Biochemist: How does a nanobody grip a surface where exposed hydrophobic side chains lie among aspartates? It has to cover the greasy patches without leaving buried charges unpaired. Our target is a polymerase beta nucleotidyltransferase domain-containing protein from Pasteurellaceae.

Target: MDNFGLSIRATETIQNILKKYPEVEQAIIYGSRAKGNYREGSDIDLTLKGNHLTRSILSKIWLDLDDSNSPYLFDLSIYHELSNQDLVEHINRVGKLFYQRIT

Starting nanobody: QVQLVESGGGMVQPGGSLRLSCAASGFTFSDKGMSWVRRAPGKGPEWVSYINKASNLILYADSVKGRFTISRDNAKNTLYLQMNSLKPEDTALYYCARGGRRRLPLAYWGQGTQVTVSS

Predicted complex (target, then binder):
């Protein structure tokens, strides 16, 4: 199972924060952690999917992640709001499911 | 070697405007979220604003919402802060930093640019 260079505790901390927000249907990890070429201290790049996601909700999630006891820096976005075509293609090519809401 | 060089500070009257710039080098600027942080005389650092690498998540401290606008130009490796309707309480040394608000002390890399708002 792919752990993206994260401990079980770090993964659970992030997923528990995402779970607080029912608007988050999925979280996709991309960038170096999804490709497997990360360094210690590499950012965690997450893009969120969900029809009811807003920038206000994204802001709350980012603040919770930033305030957590995680040693990592987070880059967070809403997938359907991305306008950079190169970024979208990267995510589609190398992105991996990090979190899925259980319904 | 990471370098962040802030500029654009100065002295203005209340209600005035300034635009700060931060020139970045020594890292892949376009891959990093960036913040502005300020330090008023005799006070600890206060996070001001954040912008993610795609410019589609932008956050402000409550004290500056509606008056300040963060932006970035990834082609020029430059971060900006447009400050409007300035107040005396905005007087501070302003720094740019890589990352979010929780890591303020570790993210300071420049000497800052002074903003002074007084009549």
């Amino acid at each position: 199972m792919d752990n993206f260079g994260l401990s079980i505790r770090a993964t659970e901390t992030i997923q528990n924060i995402l779970k607080k927000y029912p608007e988050v249907e999925q979280a996709i990890i991309y960038g170096s952690r999804a490709k497997g070429n990360y360094r210690e201290g590499s950012d965690i790049d997450l893009t969120l999917k969900g029809n009811h996601l807003t920038r206000s909700i994204l802001s709350k999630i980012w603040l919770d992640l930033d305030d957590s006891n995680s040693p990592y820096l987070f880059d967070l976005s809403i997938y359907h709001e991305l306008s950079n075509q190169d970024l979208v293609e990267h995510i589609n090519r190398v992105g991996k499911l990090f979190y899925q809401r259980i319904t | 070697q990471v370098q962040l060089v802030e500029s654009g500070g100065g002295m203005v009257q209340p209600g005035g405007s300034l635009r700060l710039s931060c020139a970045a080098s020594g890292f892949t600027f376009s891959d990093k979220g960036m913040s502005w942080v300020r330090r008023a005389p005799g006070k600890g650092p206060e996070w001001v604003s954040y912008i993610n690498k795609a410019s589609n998540l932008i956050l402000y401290a409550d004290s500056v919402k509606g008056r300040f606008t963060i932006s970035r130009d990834n082609a020029k490796n430059t971060l900006y802060l447009q400050m409007n309707s300035l107040k005396p309480e905005d007087t501070a040394l302003y720094y740019c930093a890589r990352g979010g608000r929780r890591r303020l002390p570790l993210a300071y890399w420049g000497q800052g640019t002074q903003v002074t708002v007084s009549s």

Structural biologist: All structures and binding outcomes here are computed predictions, not measurements. Numbering runs sequentially along each chain, without an antibody scheme, and substitutions are always in the nanobody.

Biochemist: Y50 in CDR2 rests on target W62. In CDR3, G100 grazes target W62, D66 and L73, while R103 contacts target P71 and L73. What does Y50E+G100R+R103F do?

Structural biologist: It ranks lower than the starting parent. No reliable pose emerges, so the three effects cannot be separated.

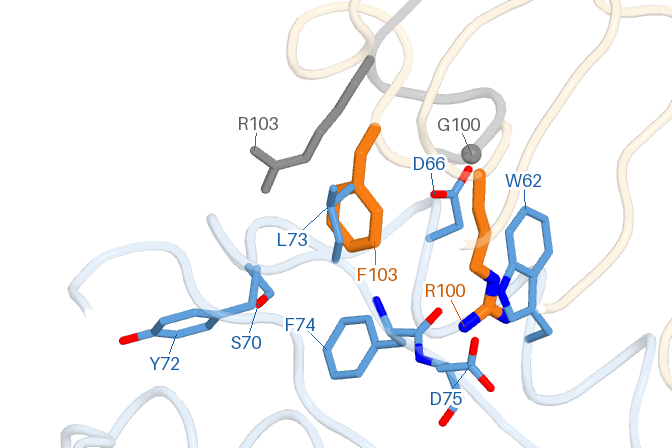
R103F and G100R overlaid on the parent's pose near target W62, D66 and L73, with old side chains gray, new ones orange and target residues blue. These views use one predicted model apiece and draw its polar contacts as dashes; the text goes by what most predictions agree on, which may be fewer bonds.

Biochemist: And G100K alone, at that lightly touching glycine?

Structural biologist: It is predicted to impair binding. Its placement is uncertain; perhaps the loop, as it stands, cannot accommodate lysine.

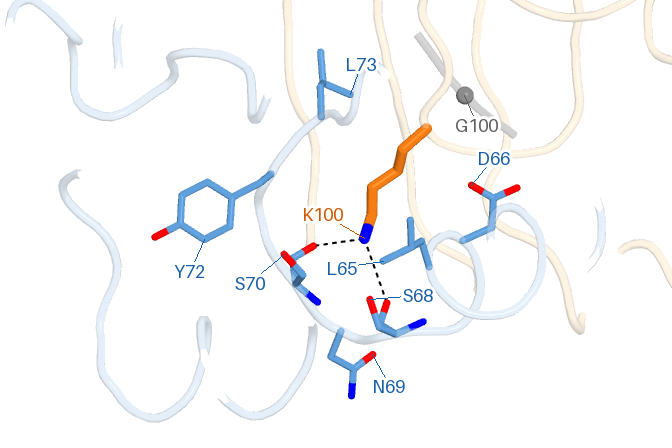
G100K near target D66, S70 and Y72.

Biochemist: K53 in CDR2 forms a salt bridge with target D45, lies against Y30 and D75, and bonds to D75 through its backbone. How does K53L fare?

Structural biologist: It ranks far higher and becomes the parent. Leucine only brushes target Y30, L76, S77, L82 and L87, but CDR1 gains contacts: S30 hydrogen-bonds to target N84, while K32 and the G33 backbone engage target D75. An uncharged residue may settle better on this partly hydrophobic patch.

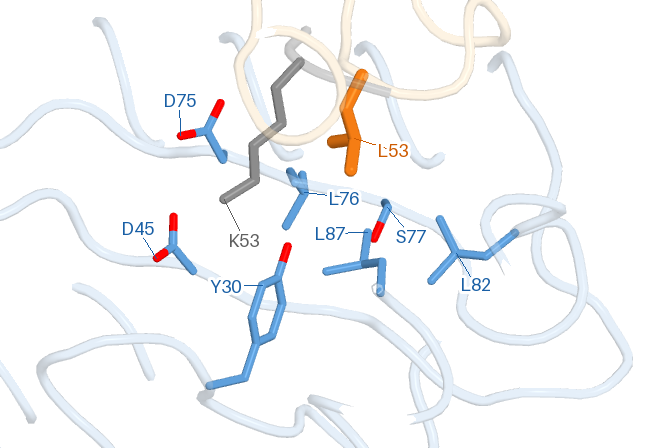
K53L among target Y30, D45, D75 and L87.

Biochemist: R102 in CDR3 leans on target D66 and pairs with its charge. What about R102S?

Structural biologist: That is predicted to be strongly deleterious. Serine keeps no stable contact, so apparently nothing here replaces the salt bridge.

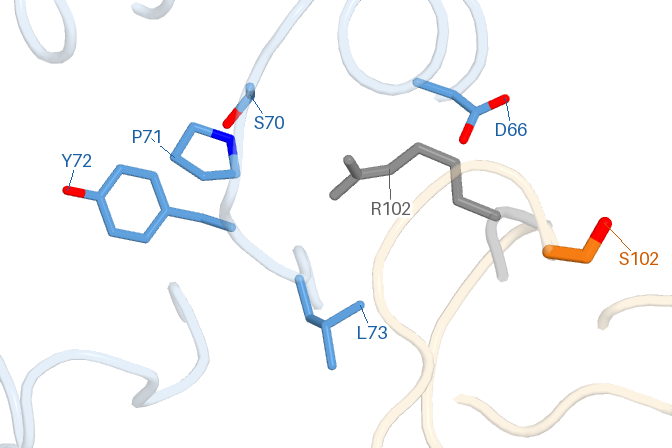
R102S near target D66 and S70.

Biochemist: G33P alters the glycine whose backbone bonds to target D75. What happens?

Structural biologist: It ranks far lower, with no dependable pose. Proline lacks an amide hydrogen and restricts the backbone, either of which could disrupt that bond.

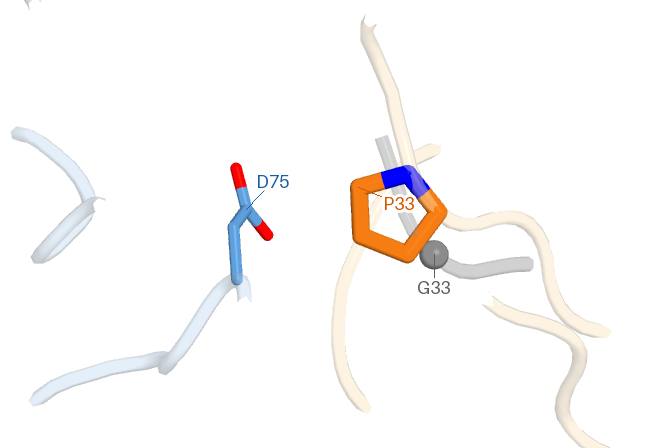
G33P beside target D75.

Biochemist: L57 in CDR2 sits against L58, S59 and W62 on a target helix. And L57M?

Structural biologist: It is predicted to be neutral, so leucine stays. Methionine covers the same residues, plausibly because it is similarly sized and hydrophobic.

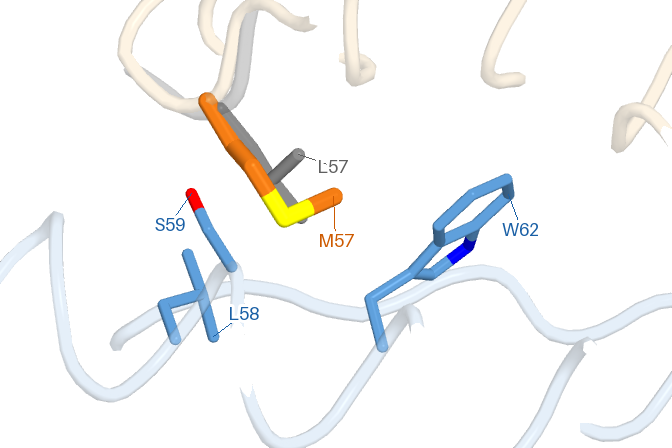
L57M against target L58, S59 and W62.

Biochemist: Consider L53R+N56Q+L57M. L53 skims the patch around target Y30, N56 hydrogen-bonds to target E81, and L57 meets the helix.

Structural biologist: Together they are computed to be highly unfavorable. R53 contacts target D75, Q56 reaches target S77 and I78, and M57 holds the helix, but the recently gained CDR1 bonds vanish. Arginine may compete with CDR1 for the aspartate, though this variant does not isolate it.

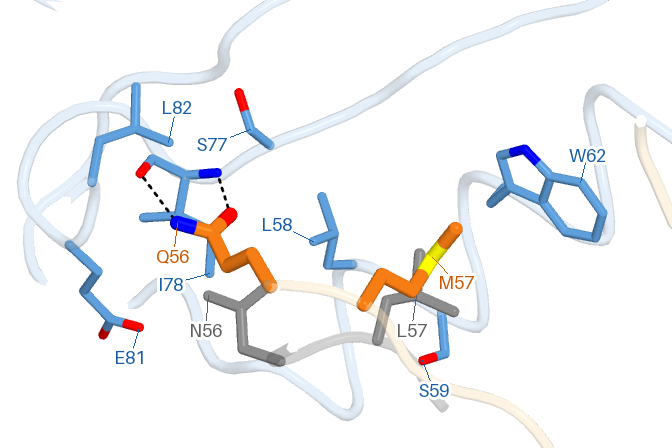
N56Q and L57M near target W62, I78 and E81.

Biochemist: What of G33P+R102S+A107Q? G33 and R102 hold target D75 and D66, respectively, while A107 in CDR3 has no lasting contact.

Structural biologist: The variant ranks far lower and cannot be placed confidently. G33P and R102S are each unfavorable alone, so it says little about A107Q.

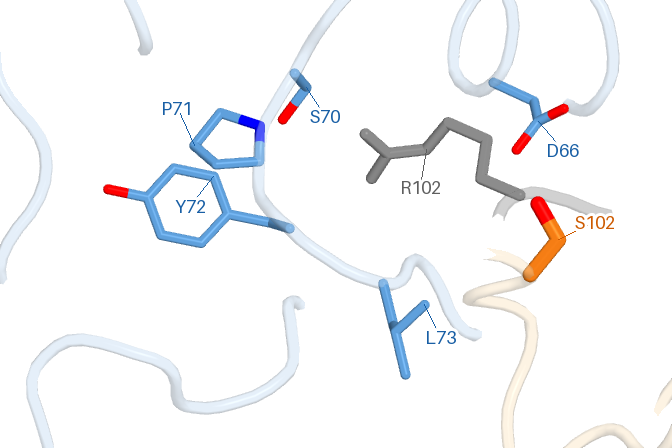
R102S overlaid on the parent's pose near target D66 and P71.

Biochemist: G33K keeps the amide hydrogen at the backbone contact with target D75. How does it compare?

Structural biologist: It is predicted to impair binding severely, leaving the pose unresolved. Since lysine and proline both fare poorly, glycine's small size or flexibility probably matters.

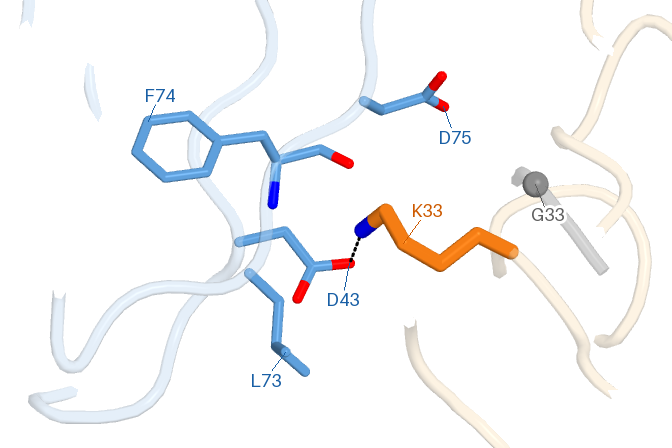
G33K near target D43, L73 and D75.

Biochemist: And N56Q alone, changing the partner of target E81?

Structural biologist: This is predicted to be beneficial and is carried forward. Glutamine bonds to the backbone of target I78 and nestles against R55, L58, S77 and I78, likely thanks to its extra methylene. Nanobody S55 also gains a bond to target R55, and nanobody R103 to target S70. This points to L53R as the earlier triple's liability.

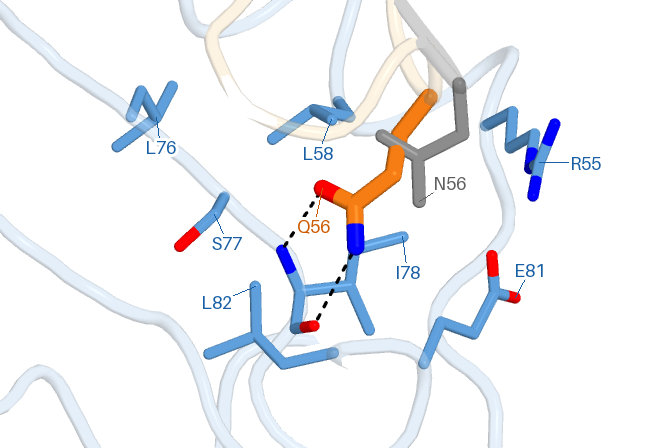
N56Q among target R55, S77, I78 and E81.

Biochemist: What if Q56R replaces that glutamine at the target I78 backbone?

Structural biologist: It ranks far below the new parent. There is no trustworthy pose, but arginine might be too long, or be repelled by target R55.

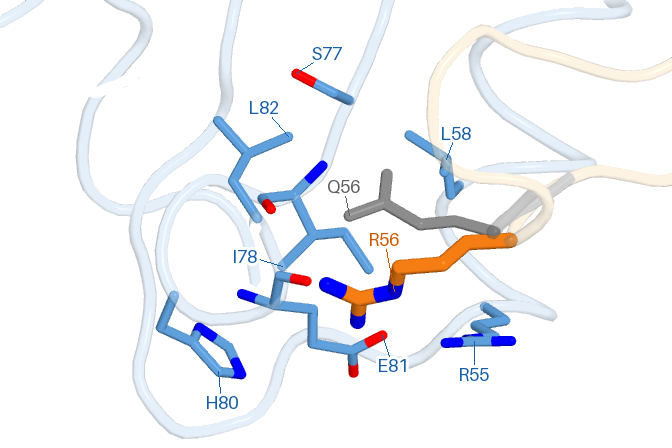
Q56R overlaid on the parent's pose near target R55, I78 and E81.

Biochemist: Take L53A+Q56N+R101I. L53 lightly touches its patch, Q56 holds target I78, and R101 in CDR3 lies on target W62 and pairs with D66 and D67.

Structural biologist: That is computed to be very unfavorable, with no clear binding geometry. Lost salt bridges and shorter CDR2 side chains could all contribute.

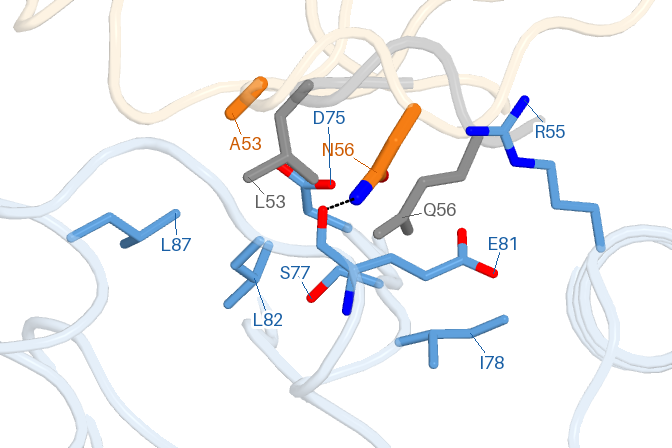
Q56N and L53A near target D75, I78 and L87.

Biochemist: How about L57W, where leucine meets target L58, S59 and W62?

Structural biologist: It ranks much lower and finds no convincing pose. Since methionine is tolerated, the rigid indole is probably too bulky against this helix.

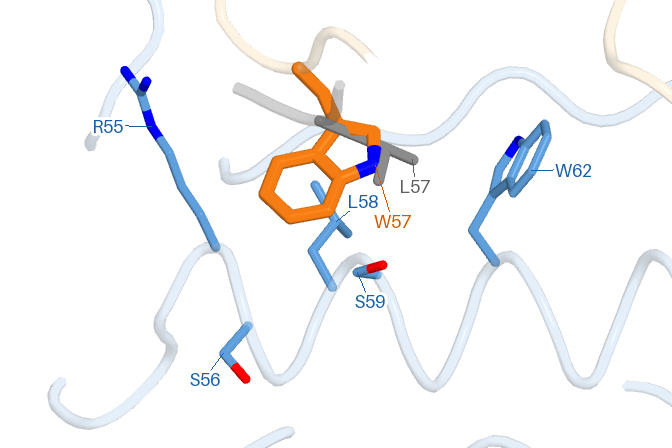
L57W beside target L58, S59 and W62.

Biochemist: In CDR3, G99 grazes target L73, G100 grazes target W62 and L73, and R102 now touches target D66 and pairs with D67. What does G99N+G100K+R102S do?

Structural biologist: It is predicted to improve binding and becomes the parent. K100 bonds to the backbones of target D66, S70 and Y72, and S102 to that of target D66, while N99 remains peripheral. Nanobody R98 gains a salt bridge to target D75 and nanobody R101 adds contacts, although R103 loses some.

Lysine's ammonium group suits backbone carbonyls. Yet G100K and R102S each rank lower alone in earlier parents, so the benefit seems to depend on context. Perhaps serine makes room for lysine near target D66.

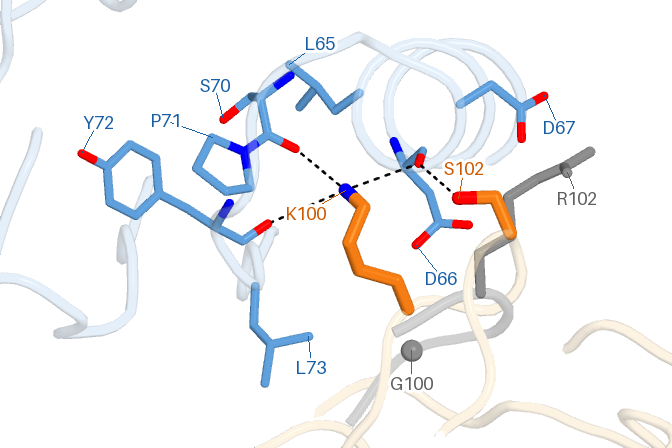
G100K and R102S near target D66, S70 and Y72.

Biochemist: And D31K+Y50V+N52L? D31 in CDR1 skims target D75, N84 and L87. Y50 presses on and hydrogen-bonds to target W62, and N52 in CDR2 bonds to the target L76 backbone.

Structural biologist: The combination is predicted to be strongly deleterious. V50 and L52 both touch target W62, but their predecessors' hydrogen bonds disappear, as do some from K100. Hydrophobic contact seems a poor replacement, though D31K may also matter.

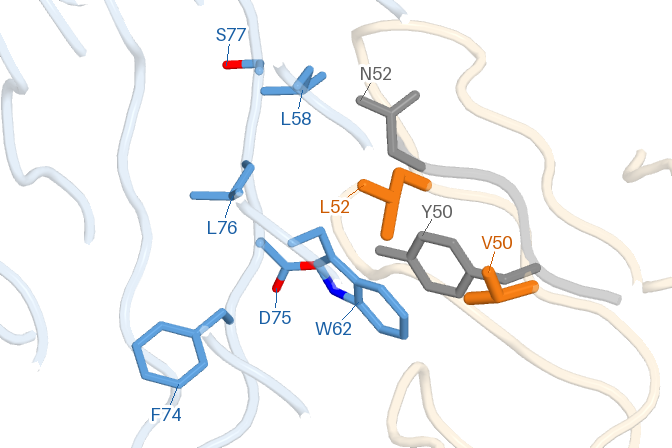
N52L and Y50V near target W62 and L76.

Biochemist: G33P+Q56N+N99G changes the residues bonded to target D75 and I78 and one brushing target L73. Where does it land?

Structural biologist: It ranks far lower, without a reliable pose. Proline could suffice to explain that, and Q56N also reverses a favorable substitution.

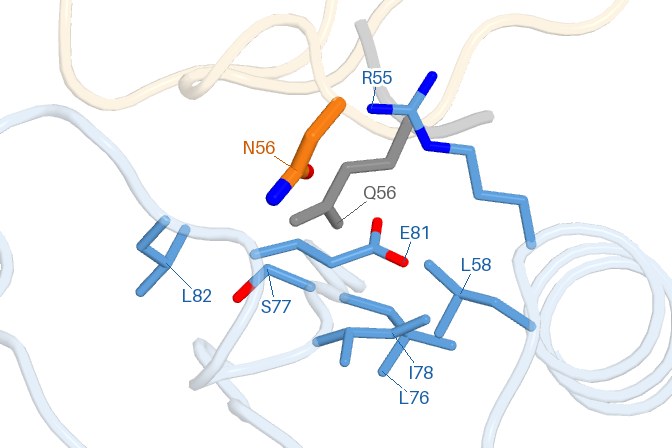
Q56N near target R55, S77 and I78.

Biochemist: K32 in CDR1 forms a salt bridge with target D43. What about K32F?

Structural biologist: It is predicted to impair binding greatly. The geometry is uncertain, but phenylalanine cannot pair with a carboxylate, which probably matters in this acidic corner.

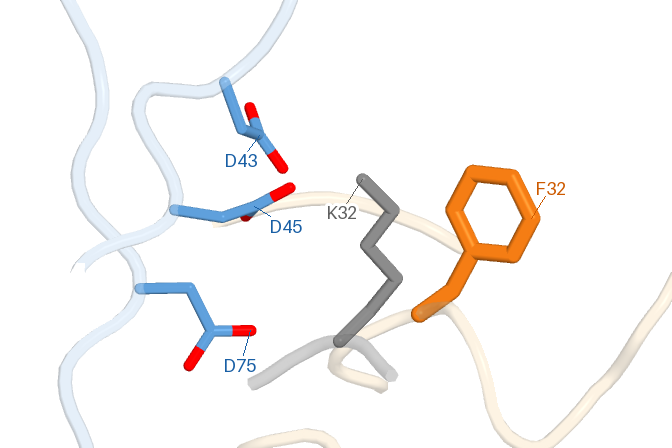
K32F near target D43, D45 and D75.

Biochemist: And Y50W+L53V+L59S? Y50 engages target W62, L53 skims its patch, and L59 in CDR2 covers target W62 and L63.

Structural biologist: It is computed to be highly unfavorable. Disturbed packing around target W62 is plausible, but there is no firm pose and no substitution is isolated.

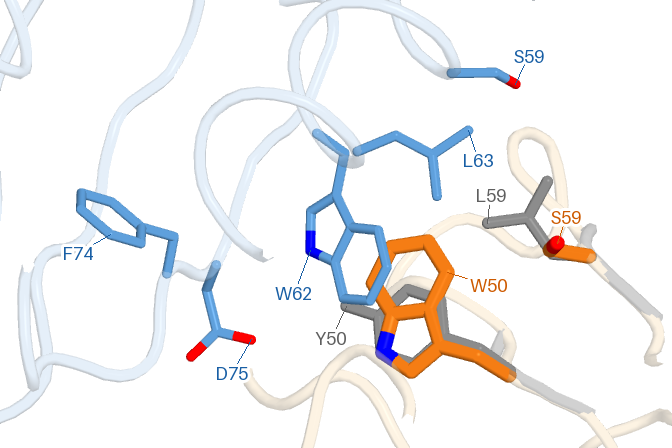
Y50W and L59S overlaid on the parent's pose near target W62 and L63.

Biochemist: Which design is best overall?

Structural biologist: The one carrying K53L+N56Q+G99N+G100K+R102S, which ranks far higher than the start and has a confidently predicted interface.

Its sequence: QVQLVESGGGMVQPGGSLRLSCAASGFTFSDKGMSWVRRAPGKGPEWVSYINLASQLILYADSVKGRFTISRDNAKNTLYLQMNSLKPEDTALYYCARNKRSRLPLAYWGQGTQVTVSS

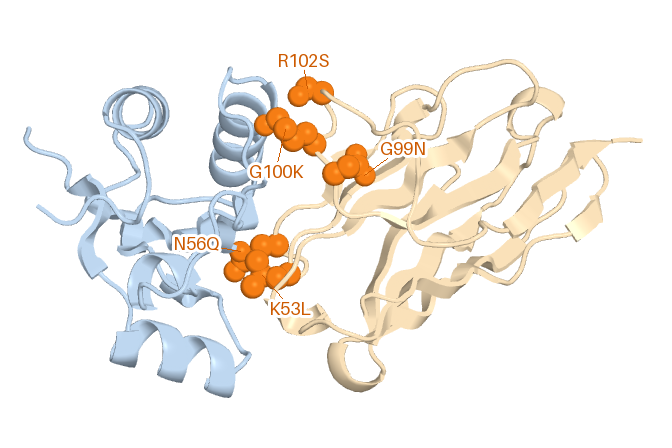
The final complex, with the target pale blue, the nanobody pale orange and side chains that differ from the start as orange spheres.

Biochemist: So what does this target want from a binder?

Structural biologist: The predictions favor hydrophobic cover for the helix around target W62, supplied by nanobody Y50, L59 and leucine or methionine at 57. Along the target's D75 to I78 strand, they favor backbone hydrogen bonds involving nanobody G33, N52 and Q56, with leucine at 53 alongside.

Positive charge does best where it has partners: nanobody K32 and R98 at target D43 and D75, R101 at target D66 and D67, and K100 at backbone carbonyls, in the company of N99 and S102. The predictions disfavor replacing G33, a basic residue at 53 or 56, tryptophan at 57, phenylalanine at 32, and removing CDR2's hydrogen-bonding side chains.